A nanobody against ZapA, mutation by mutation

Our starting design is a nanobody that lays all three CDR loops across a helical surface of ZapA, a cell division protein from Nitrospirota.

The target sequence is: MGSIEVDILGQKYTIKGDAPEDYIKKLAAFVDLKLKEVHSSSPSMAPLKAAILVSLNIADELHRLREEHEKAAKNIEEKAKVLTGLFD

The starting nanobody is: EVQLVESGGGLVQPGGSLRLSCAASGFDFFVSRLSWVRQAPGKGLEWIGTIYLFGRTLYNPSLKSLVTISRDNSKNTLYLQMNSLRAEDTATYYCAAFVFQFEGDIVRAKDYWGQGTTVTVSS

Predicted structure:
Amino acid sequence: MGSIEVDILGQKYTIKGDAPEDYIKKLAAFVDLKLKEVHSSSPSMAPLKAAILVSLNIADELHRLREEHEKAAKNIEEKAKVLTGLFD
Amino acid sequence: EVQLVESGGGLVQPGGSLRLSCAASGFDFFVSRLSWVRQAPGKGLEWIGTIYLFGRTLYNPSLKSLVTISRDNSKNTLYLQMNSLRAEDTATYYCAAFVFQFEGDIVRAKDYWGQGTTVTVSS
């Protein structure tokens, strides 16, 4: 079992598991960067509030990405139906 | 005190290129999703594209080959690069940001818009 140490907002965390080290470090670095950016914009903000803002923005992008994937899948399916109909 | 100020508009000949800038202040620019939207005279709003906190950019499919959105976090500035401009690209171009902000224990979620910059494509 692997053990990976990451820094997030100046705190060290140990992540244990079988996930690729480079991937876990990428995730932690991204989150740490965004938390630090929010903190620098609002230095008096409690760390929990900064984490909530970052989480809301991540969730917004995730849901927008899901919507775009669903639209793309439907468009491909519709185009496939049109092409299939040409051979009837 | 959220502010978005577009610049770089003007008169350009068909086939030309133009880069618009949007200077941002008063919010967490680095995490907020940022968009370009345009409005041709007498027409409705047309979404151009959006850049997200992960850096992924989504574009209006009809404009995808003509535009590039980027940002410079060190300058709090959003950019729109437009190429192969046509008369139909004549419009007012706006930048917009969707912003989450704490006001005490309340989180406000709101779209903010700039005043727009006008691009005229004419021979």
């Amino acid at each position: 079992m692997g053990s990976i140490e990451v820094d997030i907002l100046g705190q060290k965390y140990t992540i244990k598991g079988d996930a690729p080290e480079d991937y876990i470090k990428k995730l932690a670095a991204f989150v740490d960067l965004k938390l630090k950016e929010v903190h620098s914009s609002s230095p008096s903000m409690a760390p929990l509030k900064a984490a909530i803002l970052v989480s809301l923005n991540i969730a917004d992008e995730l849901h927008r990405l899901r919507e775009e994937h669903e639209k793309a899948a439907k468009n491909i399916e519709e185009k496939a139906k049109v092409l299939t109909g040409l051979f009837d | 005190e959220v502010q978005l100020v577009e610049s770089g508009g003007g008169l350009v000949q068909p086939g030309g290129s133009l880069r618009l800038s949007c200077a941002a202040s008063g919010f967490d620019f680095f995490v907020s999703r940022l968009s370009w939207v345009r409005q041709a005279p007498g027409k409705g709003l047309e979404w151009i594209g959006t850049i997200y906190l992960f850096g992924r950019t989504l574009y209006n499919p009809s404009l995808k080959s003509l535009v590039t959105i980027s940002r410079d976090n060190s300058k709090n500035t959003l950019y729109l690069q437009m190429n192969s401009l046509r008369a139909e690209d004549t419009a007012t171009y706006y930048c917009a940001a969707f912003v989450f902000q704490f006001e005490g224990d309340i989180v406000r979620a709101k779209d903010y818009w700039g005043q727009g910059t006008t691009v005229t494509v004419s021979s």

Every structure here is computed, and each mutation's effect is inferred from a predicted interface rather than measured. Numbering is sequential along each chain, with no antibody scheme.

The binder's CDR1 runs along target K34, V38 and N57, and forms a salt bridge from its R33 to target D60. CDR2 covers target F30 and E61 and extends to E68. CDR3 rests two phenylalanines on the stretch from target K49 to N57. Each trial mutates the best binder so far, which we call the incumbent.

We begin with L to Q at position 53 and F to W at position 98. The predicted binding outcome, relative to the incumbent, is a loss. Binder L53 lies against target F30 and I58, among others, a greasy patch that may suit glutamine poorly. The variant has no reliable pose, so we can't check.

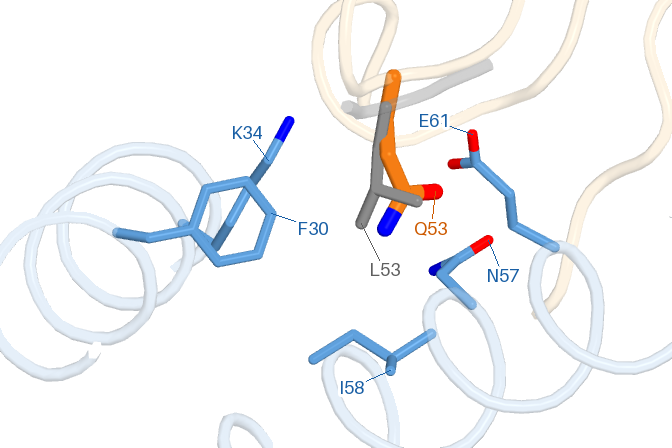
L to Q at position 53 near target F30, K34 and I58, with the old side chain gray, the new one orange and target residues blue. Throughout, dashed lines are the polar contacts of just the one model drawn; only those that persist from model to model count as bonds in the text.

Let's talk about R to M at position 33 with D to W at position 105. The pair hurts predicted binding. The old residues form salt bridges with target D60 and K49, respectively. The new pose is uncertain, but neither neutral replacement could supply that charge pairing.

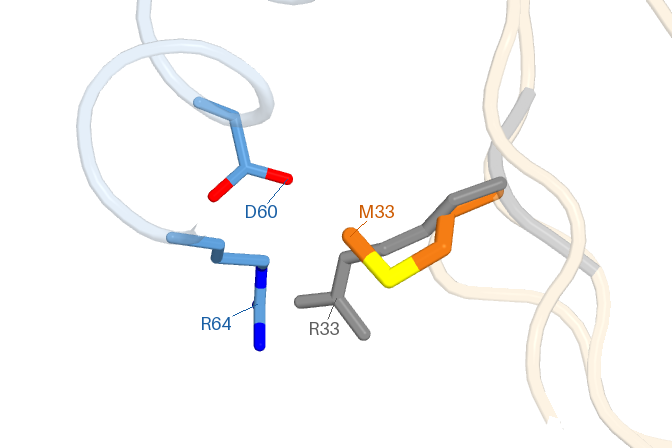
R to M at position 33, with target D60 and R64.

Next come F to G at position 30 and F to W at position 102. Computationally, this variant binds better and becomes the incumbent. The tryptophan keeps phenylalanine's contacts with target K49, I52 and L53, reaches M45, and hydrogen bonds to the K49 backbone. The glycine gives up target E37 but retains the backbone hydrogen bond to K34. The larger ring is a plausible cause, though either mutation could contribute.

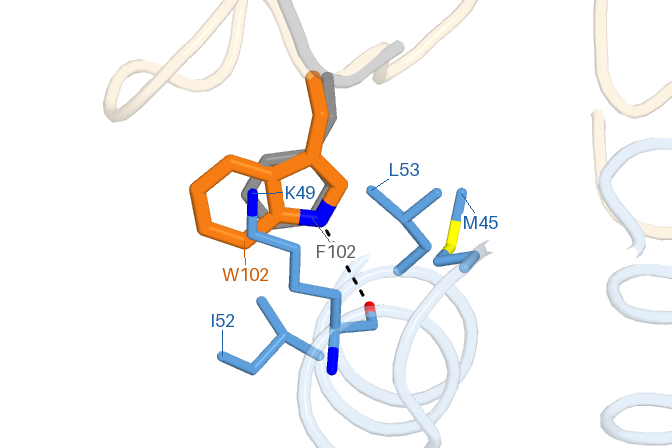
F to W at position 102, with target M45, K49, I52 and L53.

If S to Y at position 32 and W to Y at position 102 are tested together, they should come out far behind the incumbent. No dependable pose emerges. Tyrosine might crowd the spot where serine only grazes target N57, or fall short of tryptophan's reach around M45.

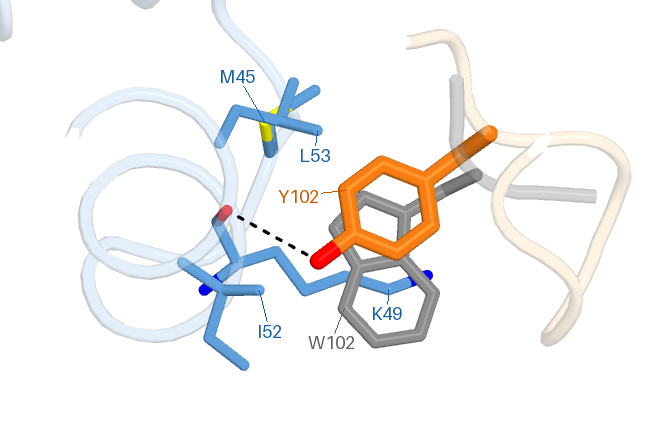
W to Y at position 102, with target M45, K49, I52 and L53.

It would seem that S to G at position 32 with Q to Y at position 101 leaves predicted affinity lower. Both positions remain peripheral, skimming target N57 and L53. The cost may be indirect, since binder V31 loses its packing against target N57, and binder L53 against target E61.

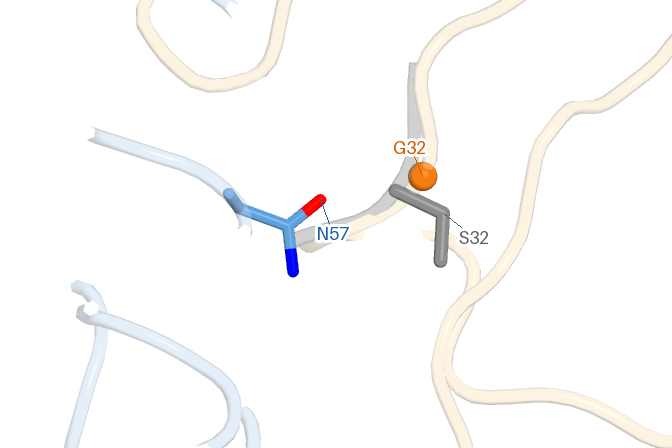
S to G at position 32, with target N57.

For F to H at position 98 with W to N at position 102, the computed outcome is a large loss. The binder can't be placed with confidence. Its F98 only brushes target D60, so I suspect the small, polar asparagine, which can hardly cover tryptophan's hydrophobic patch.

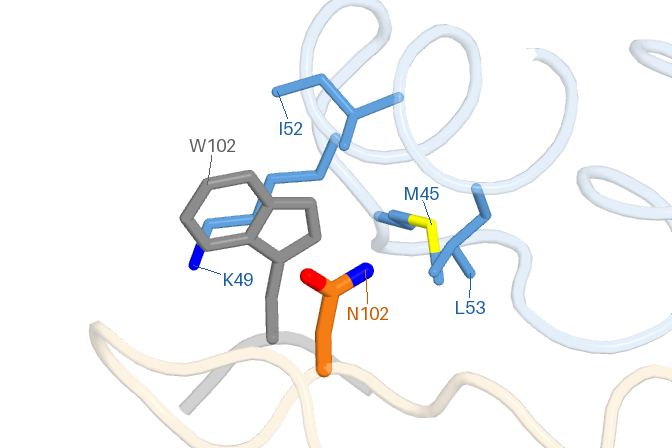
W to N at position 102, with target M45, K49, I52 and L53.

Now consider V to H at position 31 and L to K at position 58. Together they hurt modelled binding badly. The lysine still lies against target E68, while the histidine reaches beyond valine's contacts to target E37 and V54. The pose shifts, which suggests the ring fits only by displacing the binder.

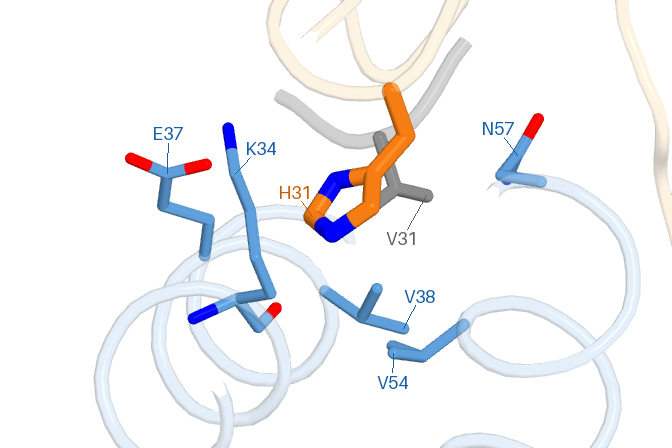
V to H at position 31, with target K34, E37, V38, V54 and N57.

Computationally, the binder carrying R to N at position 33 and L to K at position 53 binds far less favorably than the incumbent. Without a trustworthy pose, we have only chemistry: asparagine cannot form the salt bridge to target D60, and lysine could bring a positive charge beside target K34.

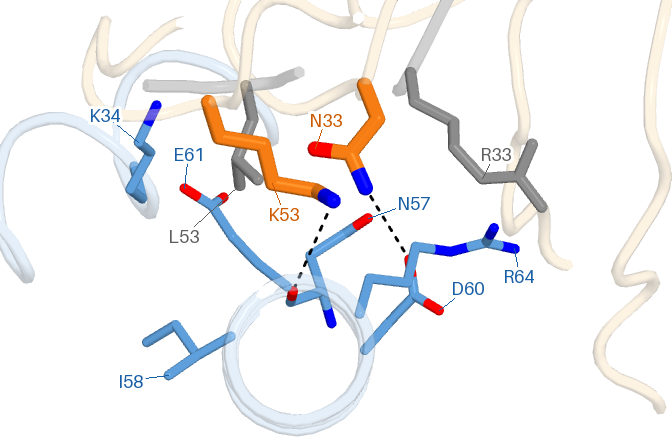
L to K at position 53 and R to N at position 33, with target K34, N57, D60 and E61.

Test R to K at position 33 with F to H at position 98, and they should trail the incumbent. Lysine preserves the salt bridge to target D60, while histidine loses phenylalanine's faint contact there. These small differences don't readily explain the result.

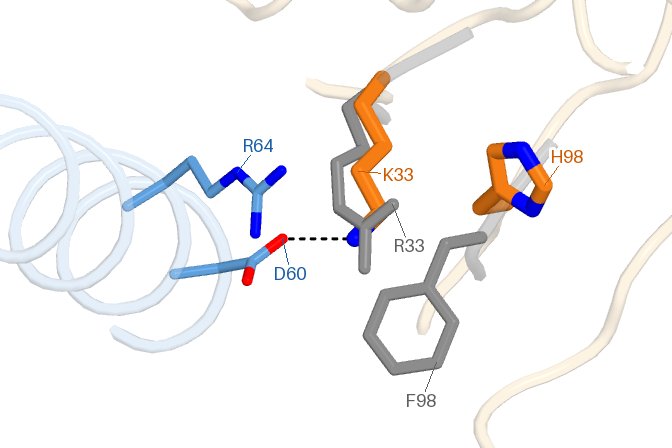
R to K at position 33 and F to H at position 98, with target D60 and R64.

It appears that D to A at position 28 with L to N at position 58 leaves expected affinity higher, and both carry forward. Alanine stays against target V38 but drops hydrogen bonds to S41 and S42. Asparagine hydrogen bonds to target E68, which leucine merely leaned on. A polar partner probably suits that carboxylate, although the trial doesn't separate the mutations.

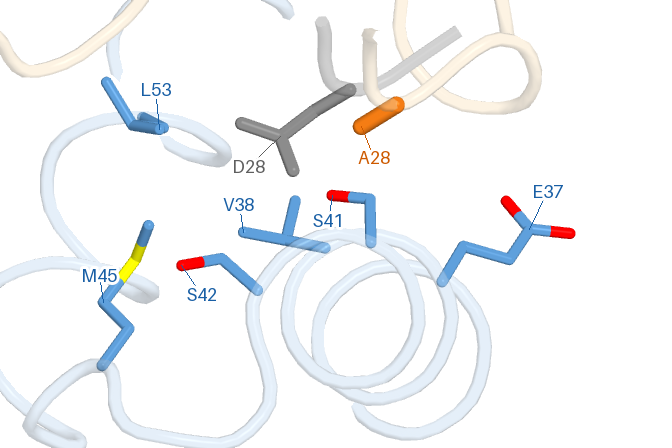
D to A at position 28, with target V38, S41 and S42.

The predicted outcome for Y to E at position 52 with F to H at position 54 is a wash, so the incumbent stays. Glutamate gains a salt bridge to target R64 but sits near the like-charged E61. Histidine hydrogen bonds to target E61, while binder R56 loses its salt bridge there. These gains and costs may cancel.

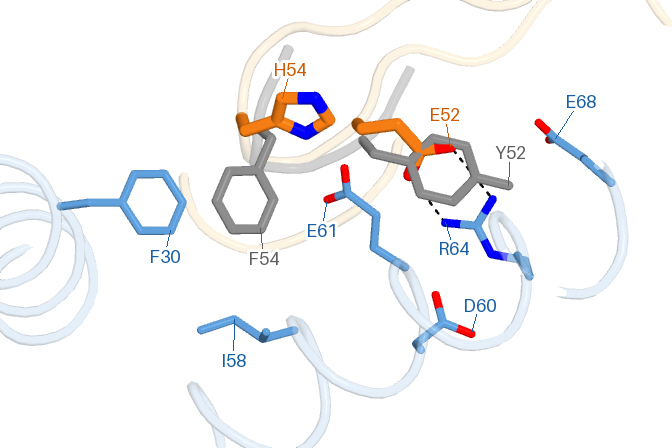
Y to E at position 52 and F to H at position 54, with target F30, E61 and R64.

Let's turn to A to K at position 28 and R to H at position 33. They sharply weaken predicted binding. Lysine restores hydrogen bonds to target S41 and S42, but histidine trades the salt bridge with target D60 for a hydrogen bond. Losing that charge pair may matter, as may weaker CDR2 contact with target E61.

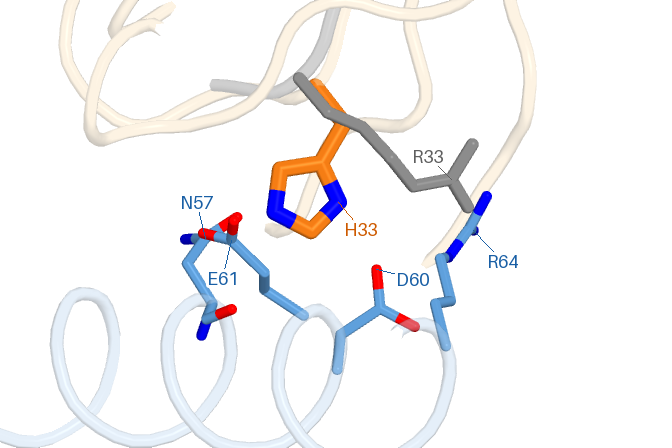
R to H at position 33, with target N57, D60, E61 and R64.

With V to I at position 31 and F to G at position 54, computed binding compares favorably, giving us a new incumbent. Isoleucine keeps target K34, V38 and N57 and adds target L53. Glycine largely lets go of target F30 and E61, and the binder's framework N73 gains a hydrogen bond to target E37. Isoleucine's extra carbon may fill a gap, or removing the ring may let the binder settle.

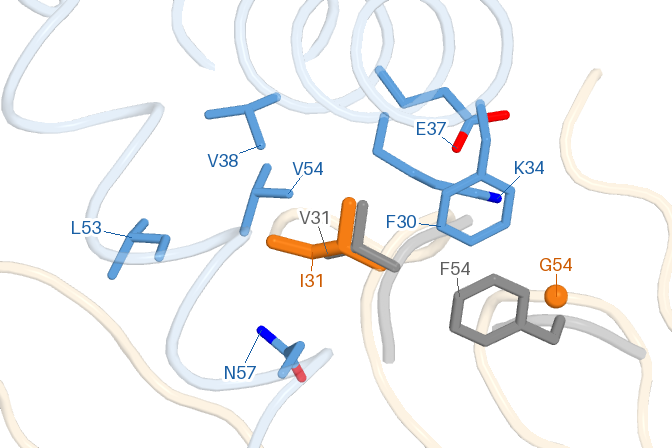
V to I at position 31 and F to G at position 54, with target F30, K34, V38, L53 and N57.

If we test F to D at position 27 with R to Y at position 33, they should land far behind the incumbent. Tyrosine abandons target D60 for R64, and aspartate finds no lasting partner. The pose moves and CDR1 loses contacts with target K34 and V38, consistent with a lost anchor or a disturbed loop.

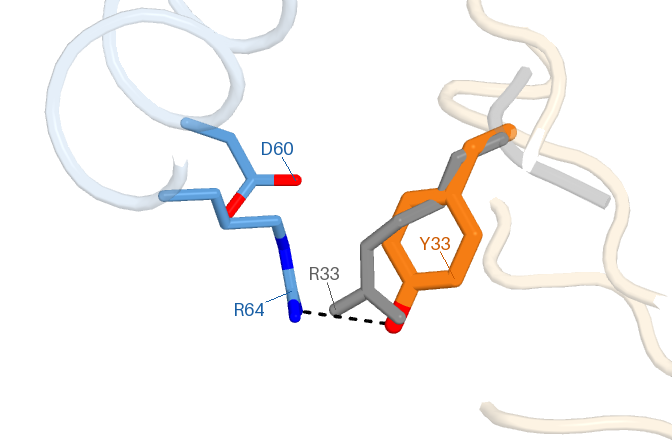
R to Y at position 33, with target D60 and R64.

It would seem that R to T at position 56 with F to N at position 98 lowers modelled affinity. Threonine hydrogen bonds to target E61 but cannot replace arginine's salt bridges to E61 and E68. Asparagine loses the packing that binder F98 now makes against target D60. Both plausibly loosen the hold on this acidic stretch.

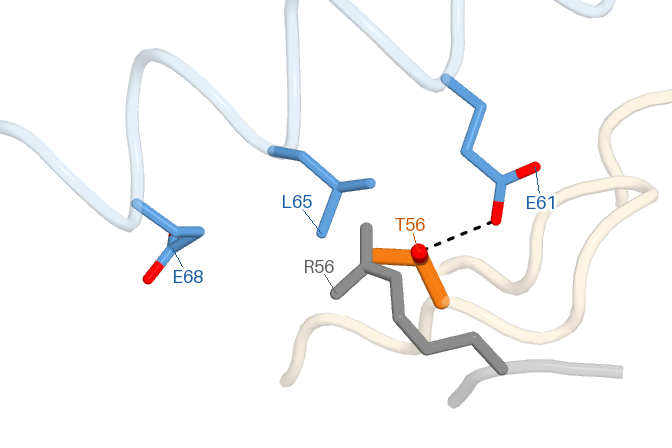
R to T at position 56, with target E61, L65 and E68.

For F to Y at position 27 with I to F at position 31, the prediction is a large loss against the incumbent. Position 27 still only grazes target S41. The new phenylalanine reaches target V54 but leaves K34, which also loses its hydrogen bonds to the binder's backbone. The ring may be too bulky.

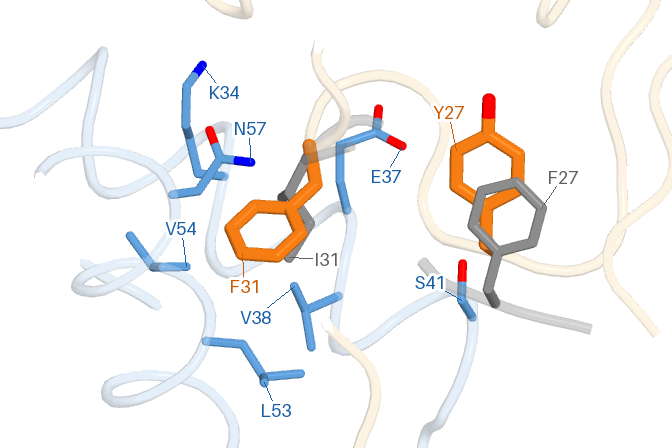
I to F at position 31 and F to Y at position 27, with target K34, V38, S41 and V54.

Let's take I to L at position 31 with G to L at position 54. They greatly hurt predicted binding. The leucines add packing against target V54 and F30, respectively, yet binder L53 loses its backbone hydrogen bond to target K34 and its contact with N57. Either altered branching or added bulk could be unseating CDR2.

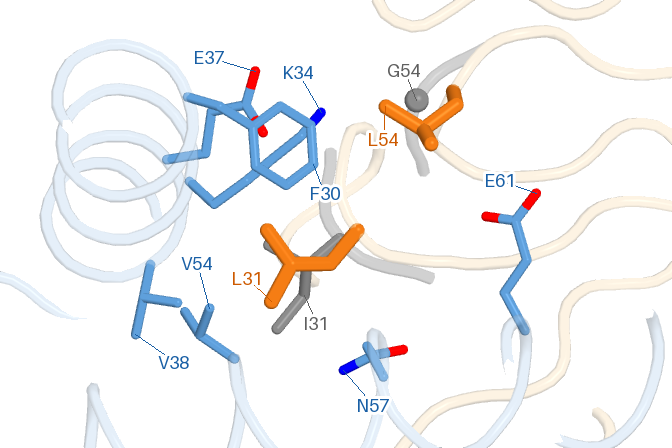
I to L at position 31 and G to L at position 54, with target F30, K34, V54 and N57.

Computationally, the binder with F to L at position 27 and G to P at position 30 fares far worse than the incumbent. Leucine makes no consistent contact, while proline keeps the bond to target K34 and adds E37. Packing is lost elsewhere, at target V38, D60 and F30, perhaps because CDR1 changes shape.

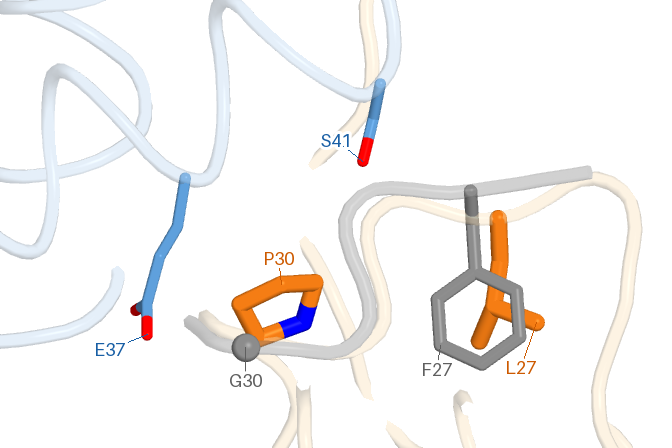
G to P at position 30 and F to L at position 27, with target E37 and S41.

If G to F at position 30 is tested with S to T at position 32, the pair should come out behind the incumbent. Threonine, like serine, hardly meets target N57. Phenylalanine lies against target L33, K34 and E37 but lacks glycine's backbone hydrogen bond. Binder R71 also ends up near target K34, a possible source of repulsion.

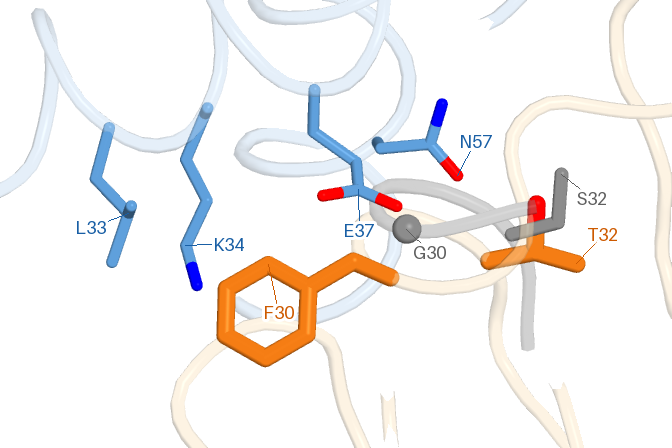
G to F at position 30 and S to T at position 32, with target L33, K34, E37 and N57.

The best design in this series therefore carries A28, G30, I31, G54, N58 and W102. It has a confidently modelled interface and is predicted to bind far better than the start.

Its sequence is: EVQLVESGGGLVQPGGSLRLSCAASGFAFGISRLSWVRQAPGKGLEWIGTIYLGGRTNYNPSLKSLVTISRDNSKNTLYLQMNSLRAEDTATYYCAAFVFQWEGDIVRAKDYWGQGTTVTVSS

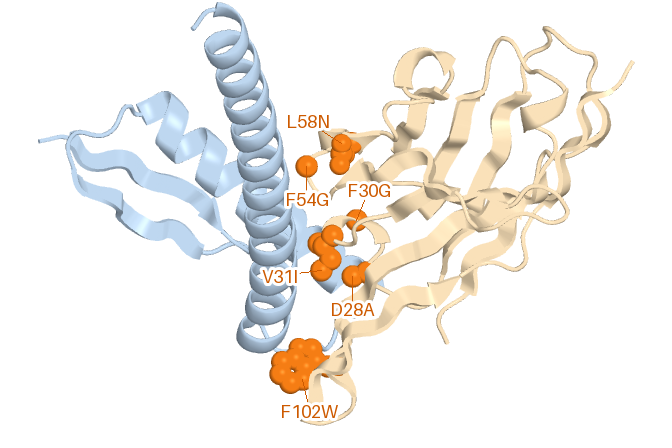
The final complex, with the target pale blue, the binder pale orange and side chains that differ from the start as orange spheres.

So what does this target want? Mutations come in pairs throughout, so preferences at single positions are inferences. At the patch formed by target M45, K49, I52 and L53, the predictions favor a large ring that can donate a hydrogen bond, binder W102, with F100 packed nearby. Around target K34 and N57, they favor snug hydrophobic side chains, isoleucine at binder position 31 and leucine at 53, flanked by small residues at 28, 30 and 54. Along target D60, E61 and E68, they favor arginines at binder positions 33 and 56, a neutral hydrogen bonding partner at 58, and phenylalanine at 98.

The predictions disfavor variants that replace binder R33, shrink W102, make position 53 polar, or put a ring or leucine at 31. Above all, they argue against adding local contacts at the expense of the salt bridge to target D60 or the backbone hydrogen bonds that hold target K34.